Q: The target is a 2Fe-2S ferredoxin from Alphaproteobacteria: MFQLIFILPDGTETLLSVHPGTNVMDVAISNDIEGISANCRGNCACSTCHVYVEPEWLERVGVASGMEEDILDFAPDAKPESRLCCQLVMSKPLDGLRLRIPDWQRWN

The starting nanobody, numbered sequentially, is: QVQLQESGGGLVQAGGSLRLSCTASGRTFGISSMGWFRQAPGKEREFVATVRWESGSTDYADSVKGRFTISRDNAKNTVYLQMNSLKPEDTAVYYCAASVIIDYVRYIKRVYWGQGTQVTVSS

In silico complex, binder last:
Amino acid sequence: MFQLIFILPDGTETLLSVHPGTNVMDVAISNDIEGISANCRGNCACSTCHVYVEPEWLERVGVASGMEEDILDFAPDAKPESRLCCQLVMSKPLDGLRLRIPDWQRWN
Amino acid sequence: QVQLQESGGGLVQAGGSLRLSCTASGRTFGISSMGWFRQAPGKEREFVATVRWESGSTDYADSVKGRFTISRDNAKNTVYLQMNSLKPEDTAVYYCAASVIIDYVRYIKRVYWGQGTQVTVSS
């Protein structure tokens, strides 16, 4: 089991135990993490799974590239540390990963 | 500010084709990319296709690869979506989007959205 931390806009941290190979978006949806409600299966198809990678994790996670980078170009308040969490899979190097949820409303 | 106007939606039978257009007007300097998203009833808005404005590089959602083609006409500030081999699952409101760089020193960008155009694919 690996640890995954979501940091909500108000600073509240949610610590979750996850199995190796688990998709981070699936974890967020399964645990009703506020601000992540996308069902972007395999396509990075929406901006509602947008998260910021905490600074100490950037090197291990890496930055968005390819299609993910192109989709993030349309995400509100995207930053160099932005990722679509549907593109993140929990692995041993990411045990303890910390992700911050953007402070914005769902697209209507 | 940038205004986006979509056109070309409508009702079509499965297997048919439609061509969407979206024209940007206003302060269109700084467009970095334009693209198409769609939203079916009861679902989240999802990515369809995008084109980088300067390079012409394109990306597509897996669900539309081989069937949809995005293209651009820089002179007209217009992006197109050619939609072939349409399926009932493609039924949605299609939104045009433009990402515009508004501060090149800090790389701040703003995203503009059109009002959407309905595409309905009947079986």
């Amino acid at each position: 089991m690996f640890q995954l931390i979501f940091i909500l806009p108000d600073g509240t941290e949610t610590l979750l135990s996850v199995h190796p190979g688990t998709n981070v978006m699936d974890v967020a949806i399964s645990n009703d993490i506020e601000g992540i409600s996308a069902n972007c299966r395999g396509n990075c198809a929406c901006s509602t799974c947008h998260v910021y990678v905490e600074p100490e994790w950037l090197e291990r996670v890496g930055v968005a590239s390819g299609m993910e980078e192109d989709i993030l170009d349309f995400a509100p308040d995207a930053k160099p540390e932005s990722r679509l969490c549907c593109q993140l899979v929990m692995s041993k190097p990411l045990d303890g990963l910390r992700l911050r949820i953007p402070d914005w409303q769902r697209w209507n | 500010q940038v205004q986006l106007q979509e056109s070309g939606g409508g009702l079509v039978q499965a297997g048919g084709s439609l061509r969407l257009s979206c024209t940007a007007s206003g302060r269109t300097f700084g467009i970095s990319s334009m693209g198409w998203f769609r939203q079916a009833p009861g679902k989240e808005r999802e990515f369809v296709a995008t084109v980088r404005w300067e390079s012409g590089s394109t990306d597509y959602a897996d669900s539309v690869k081989g069937r949809f083609t995005i293209s651009r006409d820089n002179a007209k500030n217009t992006v197109y979506l050619q939609m072939n081999s349409l399926k009932p699952e493609d039924t949605a409101v299609y939104y045009c989007a433009a990402s515009v760089i508004i501060d090149y020193v800090r790389y701040i960008k703003r995203v503009y959205w059109g009002q959407g155009t309905q595409v309905t694919v009947s079986s």

A: All structures and binding outcomes here are computed predictions, untested by experiment.

Q: What happens with Ser33 to Glu, Thr50 to Asp and Asp59 to Thr in the nanobody?

A: Computed binding drops sharply, leaving no reliable pose. In the starting design, Ser33 hydrogen-bonds to target Asp73, Thr50 rests against target Asp70 and Phe74, and Asp59 touches target Met67. The new acids probably repel those aspartates, though no mutation is tested alone.

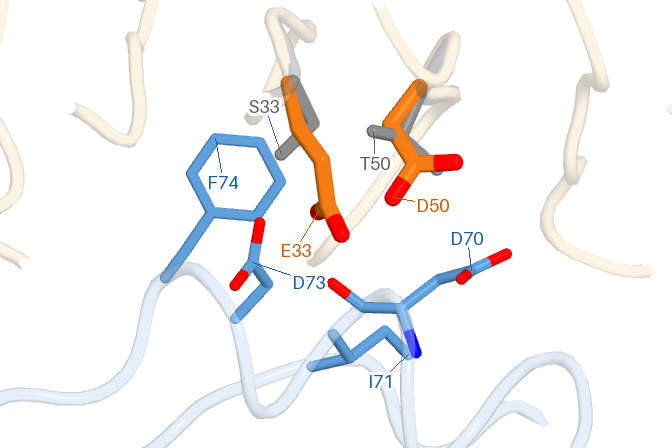
Thr50 to Asp and Ser33 to Glu near target Asp70, Asp73 and Phe74, with old side chains gray, new ones orange and target residues blue. These views use one predicted model apiece and draw its polar contacts as dashes; a bond that most other predictions lack is treated as absent in the text.

Q: What about Ser33 to Leu, Arg52 to Val and Ala97 to Val?

A: This is expected to be a weaker binder, with an uncertain pose. Arg52, in CDR2, forms salt bridges with target Asp70 and Asp73, which valine cannot make. Leucine cannot keep Ser33's hydrogen bond, and Val97 adds bulk against target Phe74.

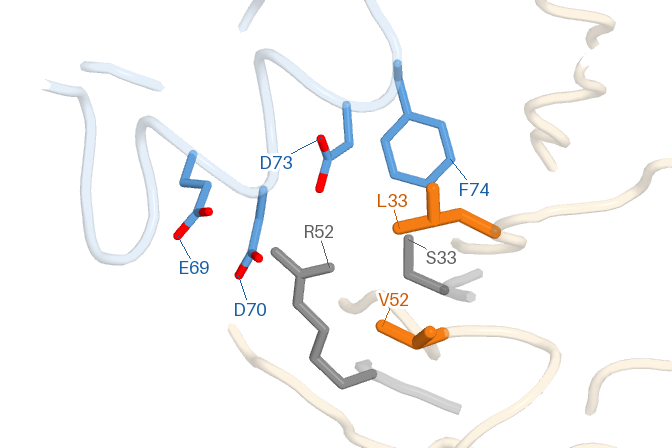
Ser33 to Leu and Arg52 to Val near target Asp70, Asp73 and Phe74.

Q: And Gly35 to Met with Asp59 to Ile?

A: Computed binding falls steeply, and no dependable pose emerges. Gly35 only grazes target Phe74, so methionine may crowd the ring, outweighing any relief from removing Asp59's charge near target Asp70.

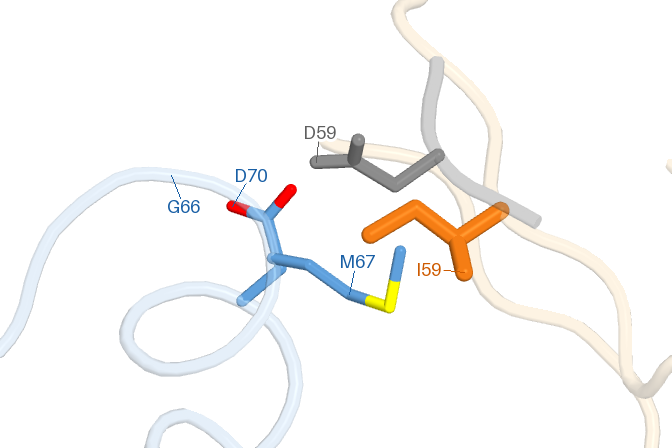
Asp59 to Ile near target Met67 and Asp70.

Q: How does Ser33 to Asn fare?

A: Computed binding goes up, making this the best design so far. Asparagine keeps this CDR1 position's hydrogen bond to target Asp73 and also reaches target Phe74. That added packing plausibly helps, although neighboring Ser32 loses its own bond to Asp73.

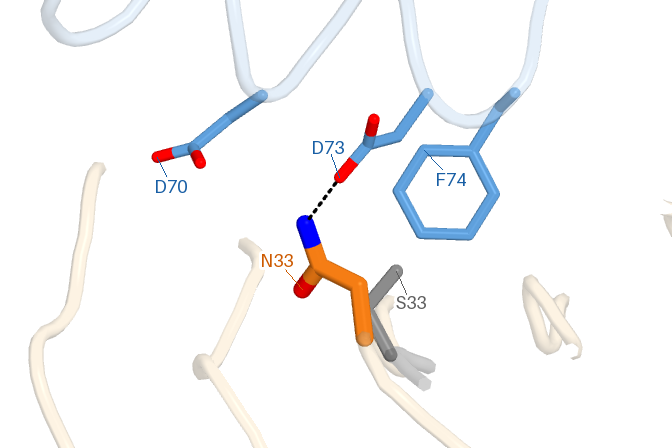
Ser33 to Asn near target Asp70, Asp73 and Phe74.

Q: Keeping Asn33, what do Arg52 to Lys and Ala97 to Thr do?

A: They send computed binding down. Lys52 pairs only with target Asp73, whereas arginine also engages Asp70, and Asn33 loses its hydrogen bond. Thr97 still touches target Phe74, but its extra bulk might disturb the fit.

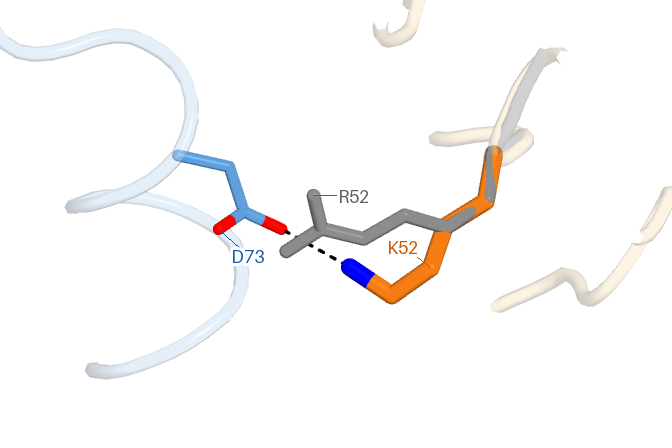
Arg52 to Lys near target Asp73.

Q: What about Asn33 to Ala with Ser99 to Lys?

A: A much weaker binder is expected, without a credible pose. Asn33 hydrogen-bonds to target Asp73, and Ser99, in CDR3, bonds to that residue's backbone. Alanine cannot replace the first bond, and lysine may be too long for the second.

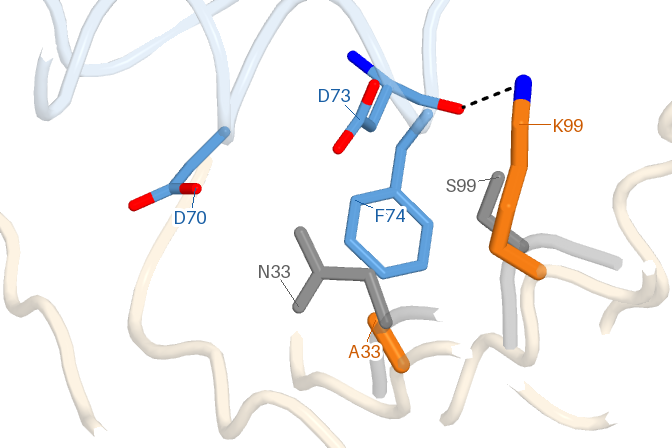
Ser99 to Lys and Asn33 to Ala near target Asp73 and Phe74.

Q: And Arg52 to Ser, Ala97 to Met and Val111 to Asp?

A: Computed binding plunges, and the pose becomes unreliable. Serine cannot form Arg52's salt bridges, while Ala97 and Val111, both against target Phe74, become bulky and charged respectively. Any of these could hurt.

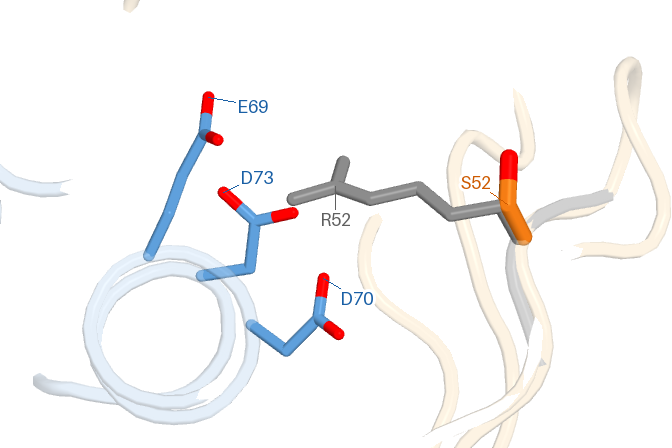
Arg52 to Ser near target Asp70 and Asp73.

Q: What comes of Asn33 to Ala, Ile102 to Leu and Arg110 to Pro?

A: This is expected to be a stronger binder and becomes the best design so far. Ala33 gives up the hydrogen bond but still touches target Phe74. Position 102 makes no lasting contact before or after. Pro110 lies against target Trp107, where arginine had no steady partner, and framework Glu44 gains contacts with target Cys40 and Arg41. Proline may also stiffen CDR3, but the mutations share the credit.

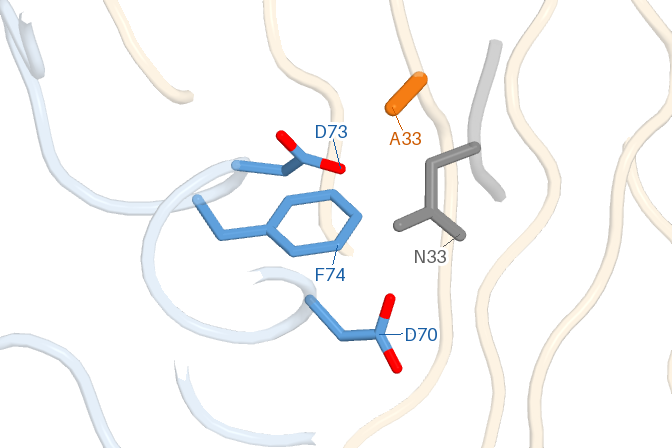
Asn33 to Ala near target Asp70, Asp73 and Phe74.

Q: With those three kept, what about Lys109 to Leu and Val111 to Pro?

A: Computed binding goes far down, with no trustworthy pose. Lys109's side chain hydrogen-bonds to the backbone of target Leu72, Asp73 and Ala75, which leucine cannot do. Val111 lies against target Phe74, Ala75 and Pro76, and proline may distort that stretch of CDR3.

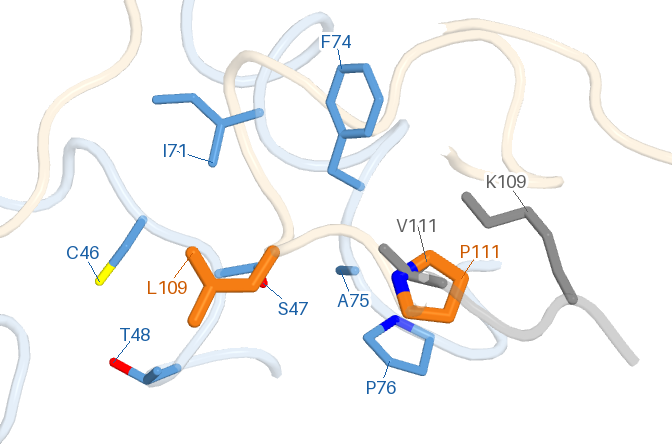
Lys109 to Leu and Val111 to Pro near target Phe74, Ala75 and Pro76.

Q: What does Ser99 to Lys do alone?

A: It is expected to give a far weaker binder, with no convincing pose. Ser99 bonds to target Asp73's backbone and touches Phe74, so space is probably too tight for lysine, despite its complementary charge. This mutation could account for the earlier drop alongside Ala33.

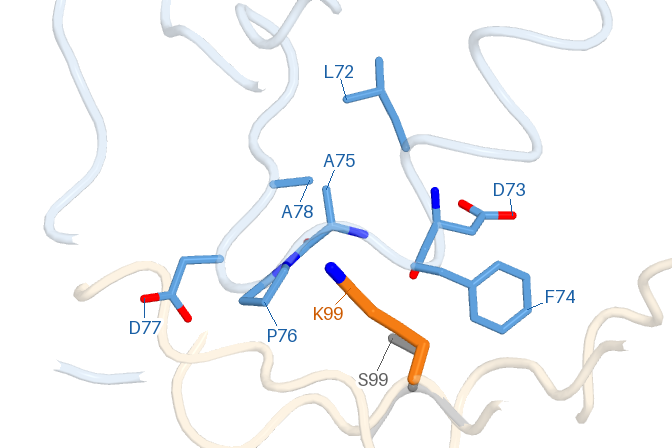
Ser99 to Lys near target Asp73 and Phe74.

Q: How about Asp59 to Tyr with Ile108 to Val?

A: Computed binding declines heavily. Position 59 moves from target Asp70 to Met67, and the shorter Val108 loses isoleucine's contact with target Trp107. The pose shifts, and Glu44 leaves target Cys40 and Arg41. Either the larger ring or the lost packing could be responsible.

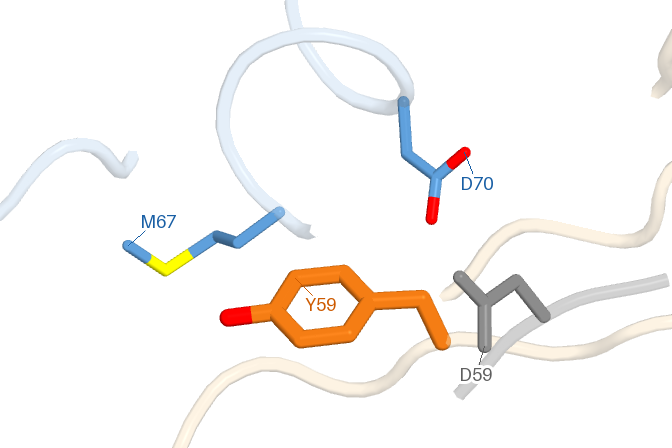
Asp59 to Tyr near target Met67 and Asp70.

Q: And Arg52 to Lys, Asp59 to Val and Ala98 to Val?

A: Computed binding holds about level, so these are not kept. Here Lys52 bridges both target Asp70 and Asp73, suggesting that lysine can serve. Val59 touches Asp70 without a like charge, but the nanobody's Phe47 and Thr50 lose contact with it. Position 98 only brushes target Phe74 either way.

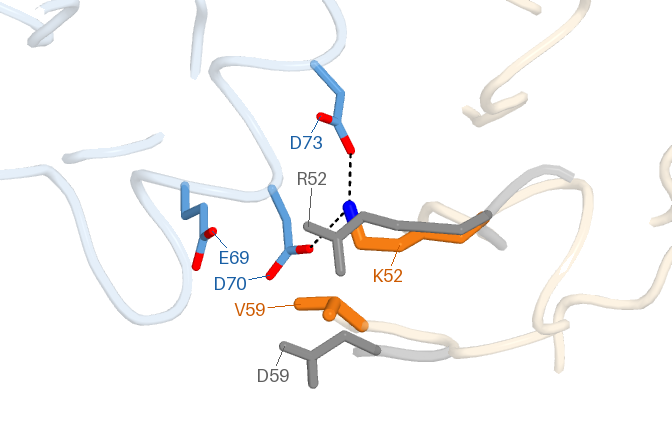
Arg52 to Lys and Asp59 to Val near target Asp70 and Asp73.

Q: What is the effect of Gly35 to Gln?

A: A much weaker binder is predicted, with no settled pose. Glycine sits at the edge of target Phe74, and its lack of a side chain probably leaves room that glutamine takes away.

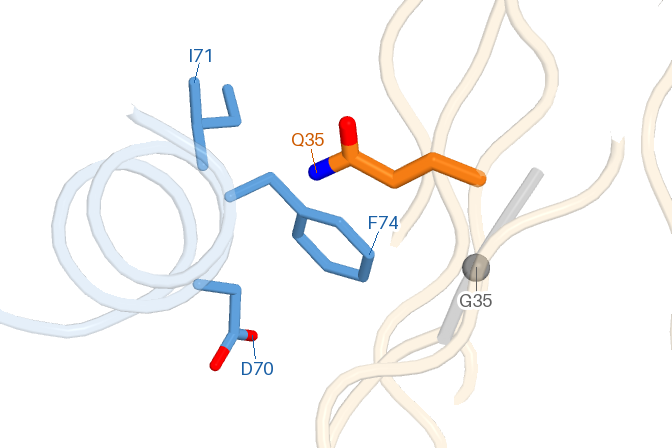
Gly35 to Gln near target Asp70, Ile71 and Phe74.

Q: What about Glu54 to Asp with Lys109 to Ser?

A: Computed binding rises, giving a new best design so far. Position 54 has no stable target contact with either acid. Ser109 gives up lysine's side-chain bonds, keeps the main-chain bonds to target Asp77, and adds a hydroxyl bond to Asp77's backbone. That compact arrangement may explain the gain, though Asp54 could contribute.

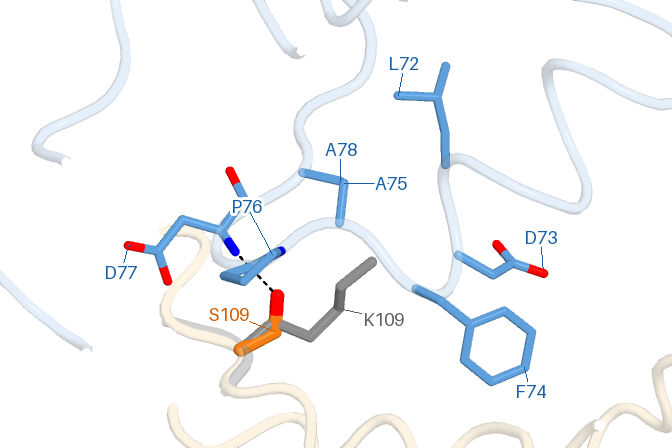
Lys109 to Ser near target Asp73, Ala75 and Asp77.

Q: Carrying both forward, how does Ser109 to Asn compare?

A: It is expected to be a weaker binder. The main-chain bonds to target Asp77 remain, but the side chain now bonds to target Ala78's backbone. Serine's shorter reach seems to suit this loop better.

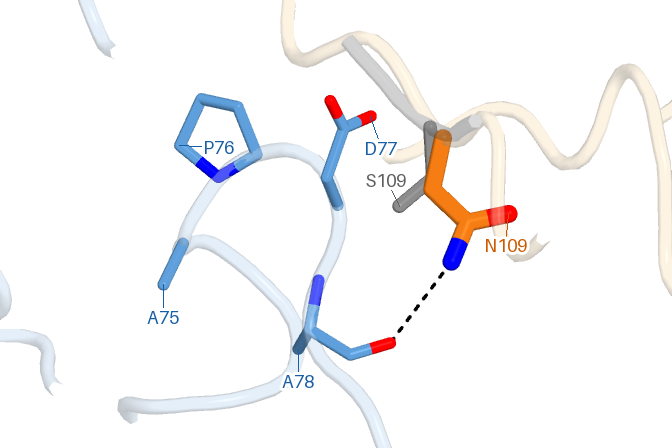
Ser109 to Asn near target Asp77 and Ala78.

Q: And Ser109 to Val?

A: Computed binding tumbles, leaving the pose in doubt. Valine has no hydroxyl for target Asp77's backbone, and its branching may obstruct the main-chain pairing.

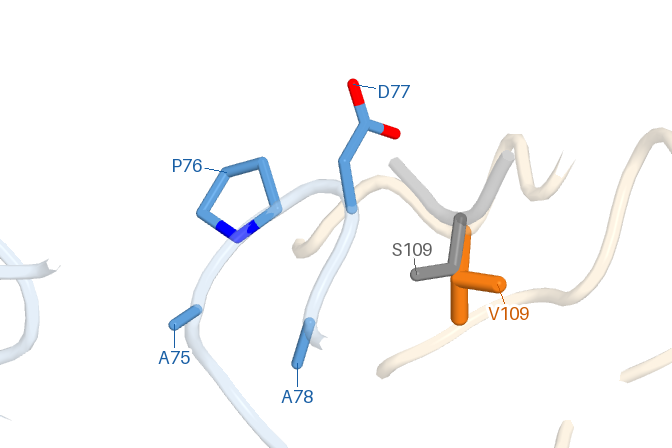
Ser109 to Val near target Pro76 and Asp77.

Q: What does Gly35 to Val do?

A: Computed binding goes down sharply, with no reliable pose. As with methionine and glutamine, the likely cause is crowding beside target Phe74.

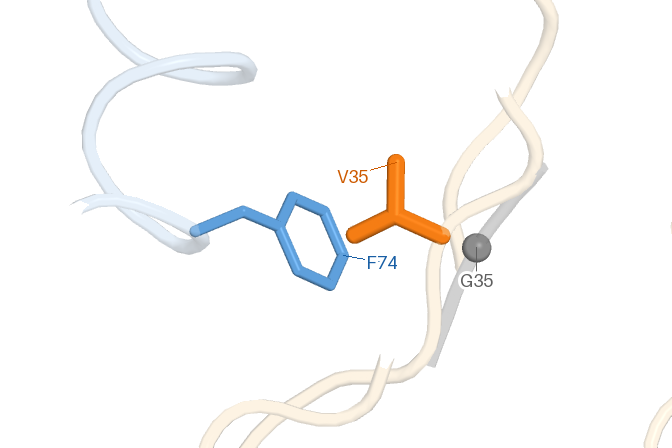
Gly35 to Val near target Phe74.

Q: Which design is best overall?

A: The one carrying Ala33, Asp54, Leu102, Ser109 and Pro110. It has a confidently modelled interface and is expected to be a much stronger binder than the start: QVQLQESGGGLVQAGGSLRLSCTASGRTFGISAMGWFRQAPGKEREFVATVRWDSGSTDYADSVKGRFTISRDNAKNTVYLQMNSLKPEDTAVYYCAASVILDYVRYISPVYWGQGTQVTVSS

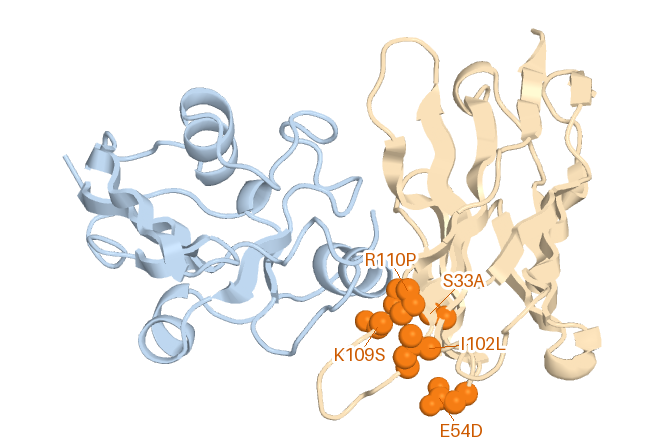
The whole final complex, with the target pale blue, the nanobody pale orange and side chains that differ from the start as orange spheres.

Q: What does this target want from a binder?

A: The predictions favor a close fit around target Phe74, supplied by the nanobody's Ala33, Phe37, Thr50, Ala97 and Val111, with glycine at 35 leaving room. Target Asp70 and Asp73 suit a positive side chain at 52 and a small hydrogen-bond donor, serine, at 99. Framework Phe47 covers target Met67 and Ile71, while Glu44 meets target Cys40 and Arg41.

In CDR3, the predictions favor a polar residue at 109, preferably serine, pairing with target Asp77, flanked by nonpolar Ile108 and Pro110 against target Trp107. They disfavor added bulk at 35, lysine at 99 and nonpolar side chains at 109. New acids near the target's aspartates and loss of the charge at 52 also look unfavorable, although those appear only in combination with other mutations.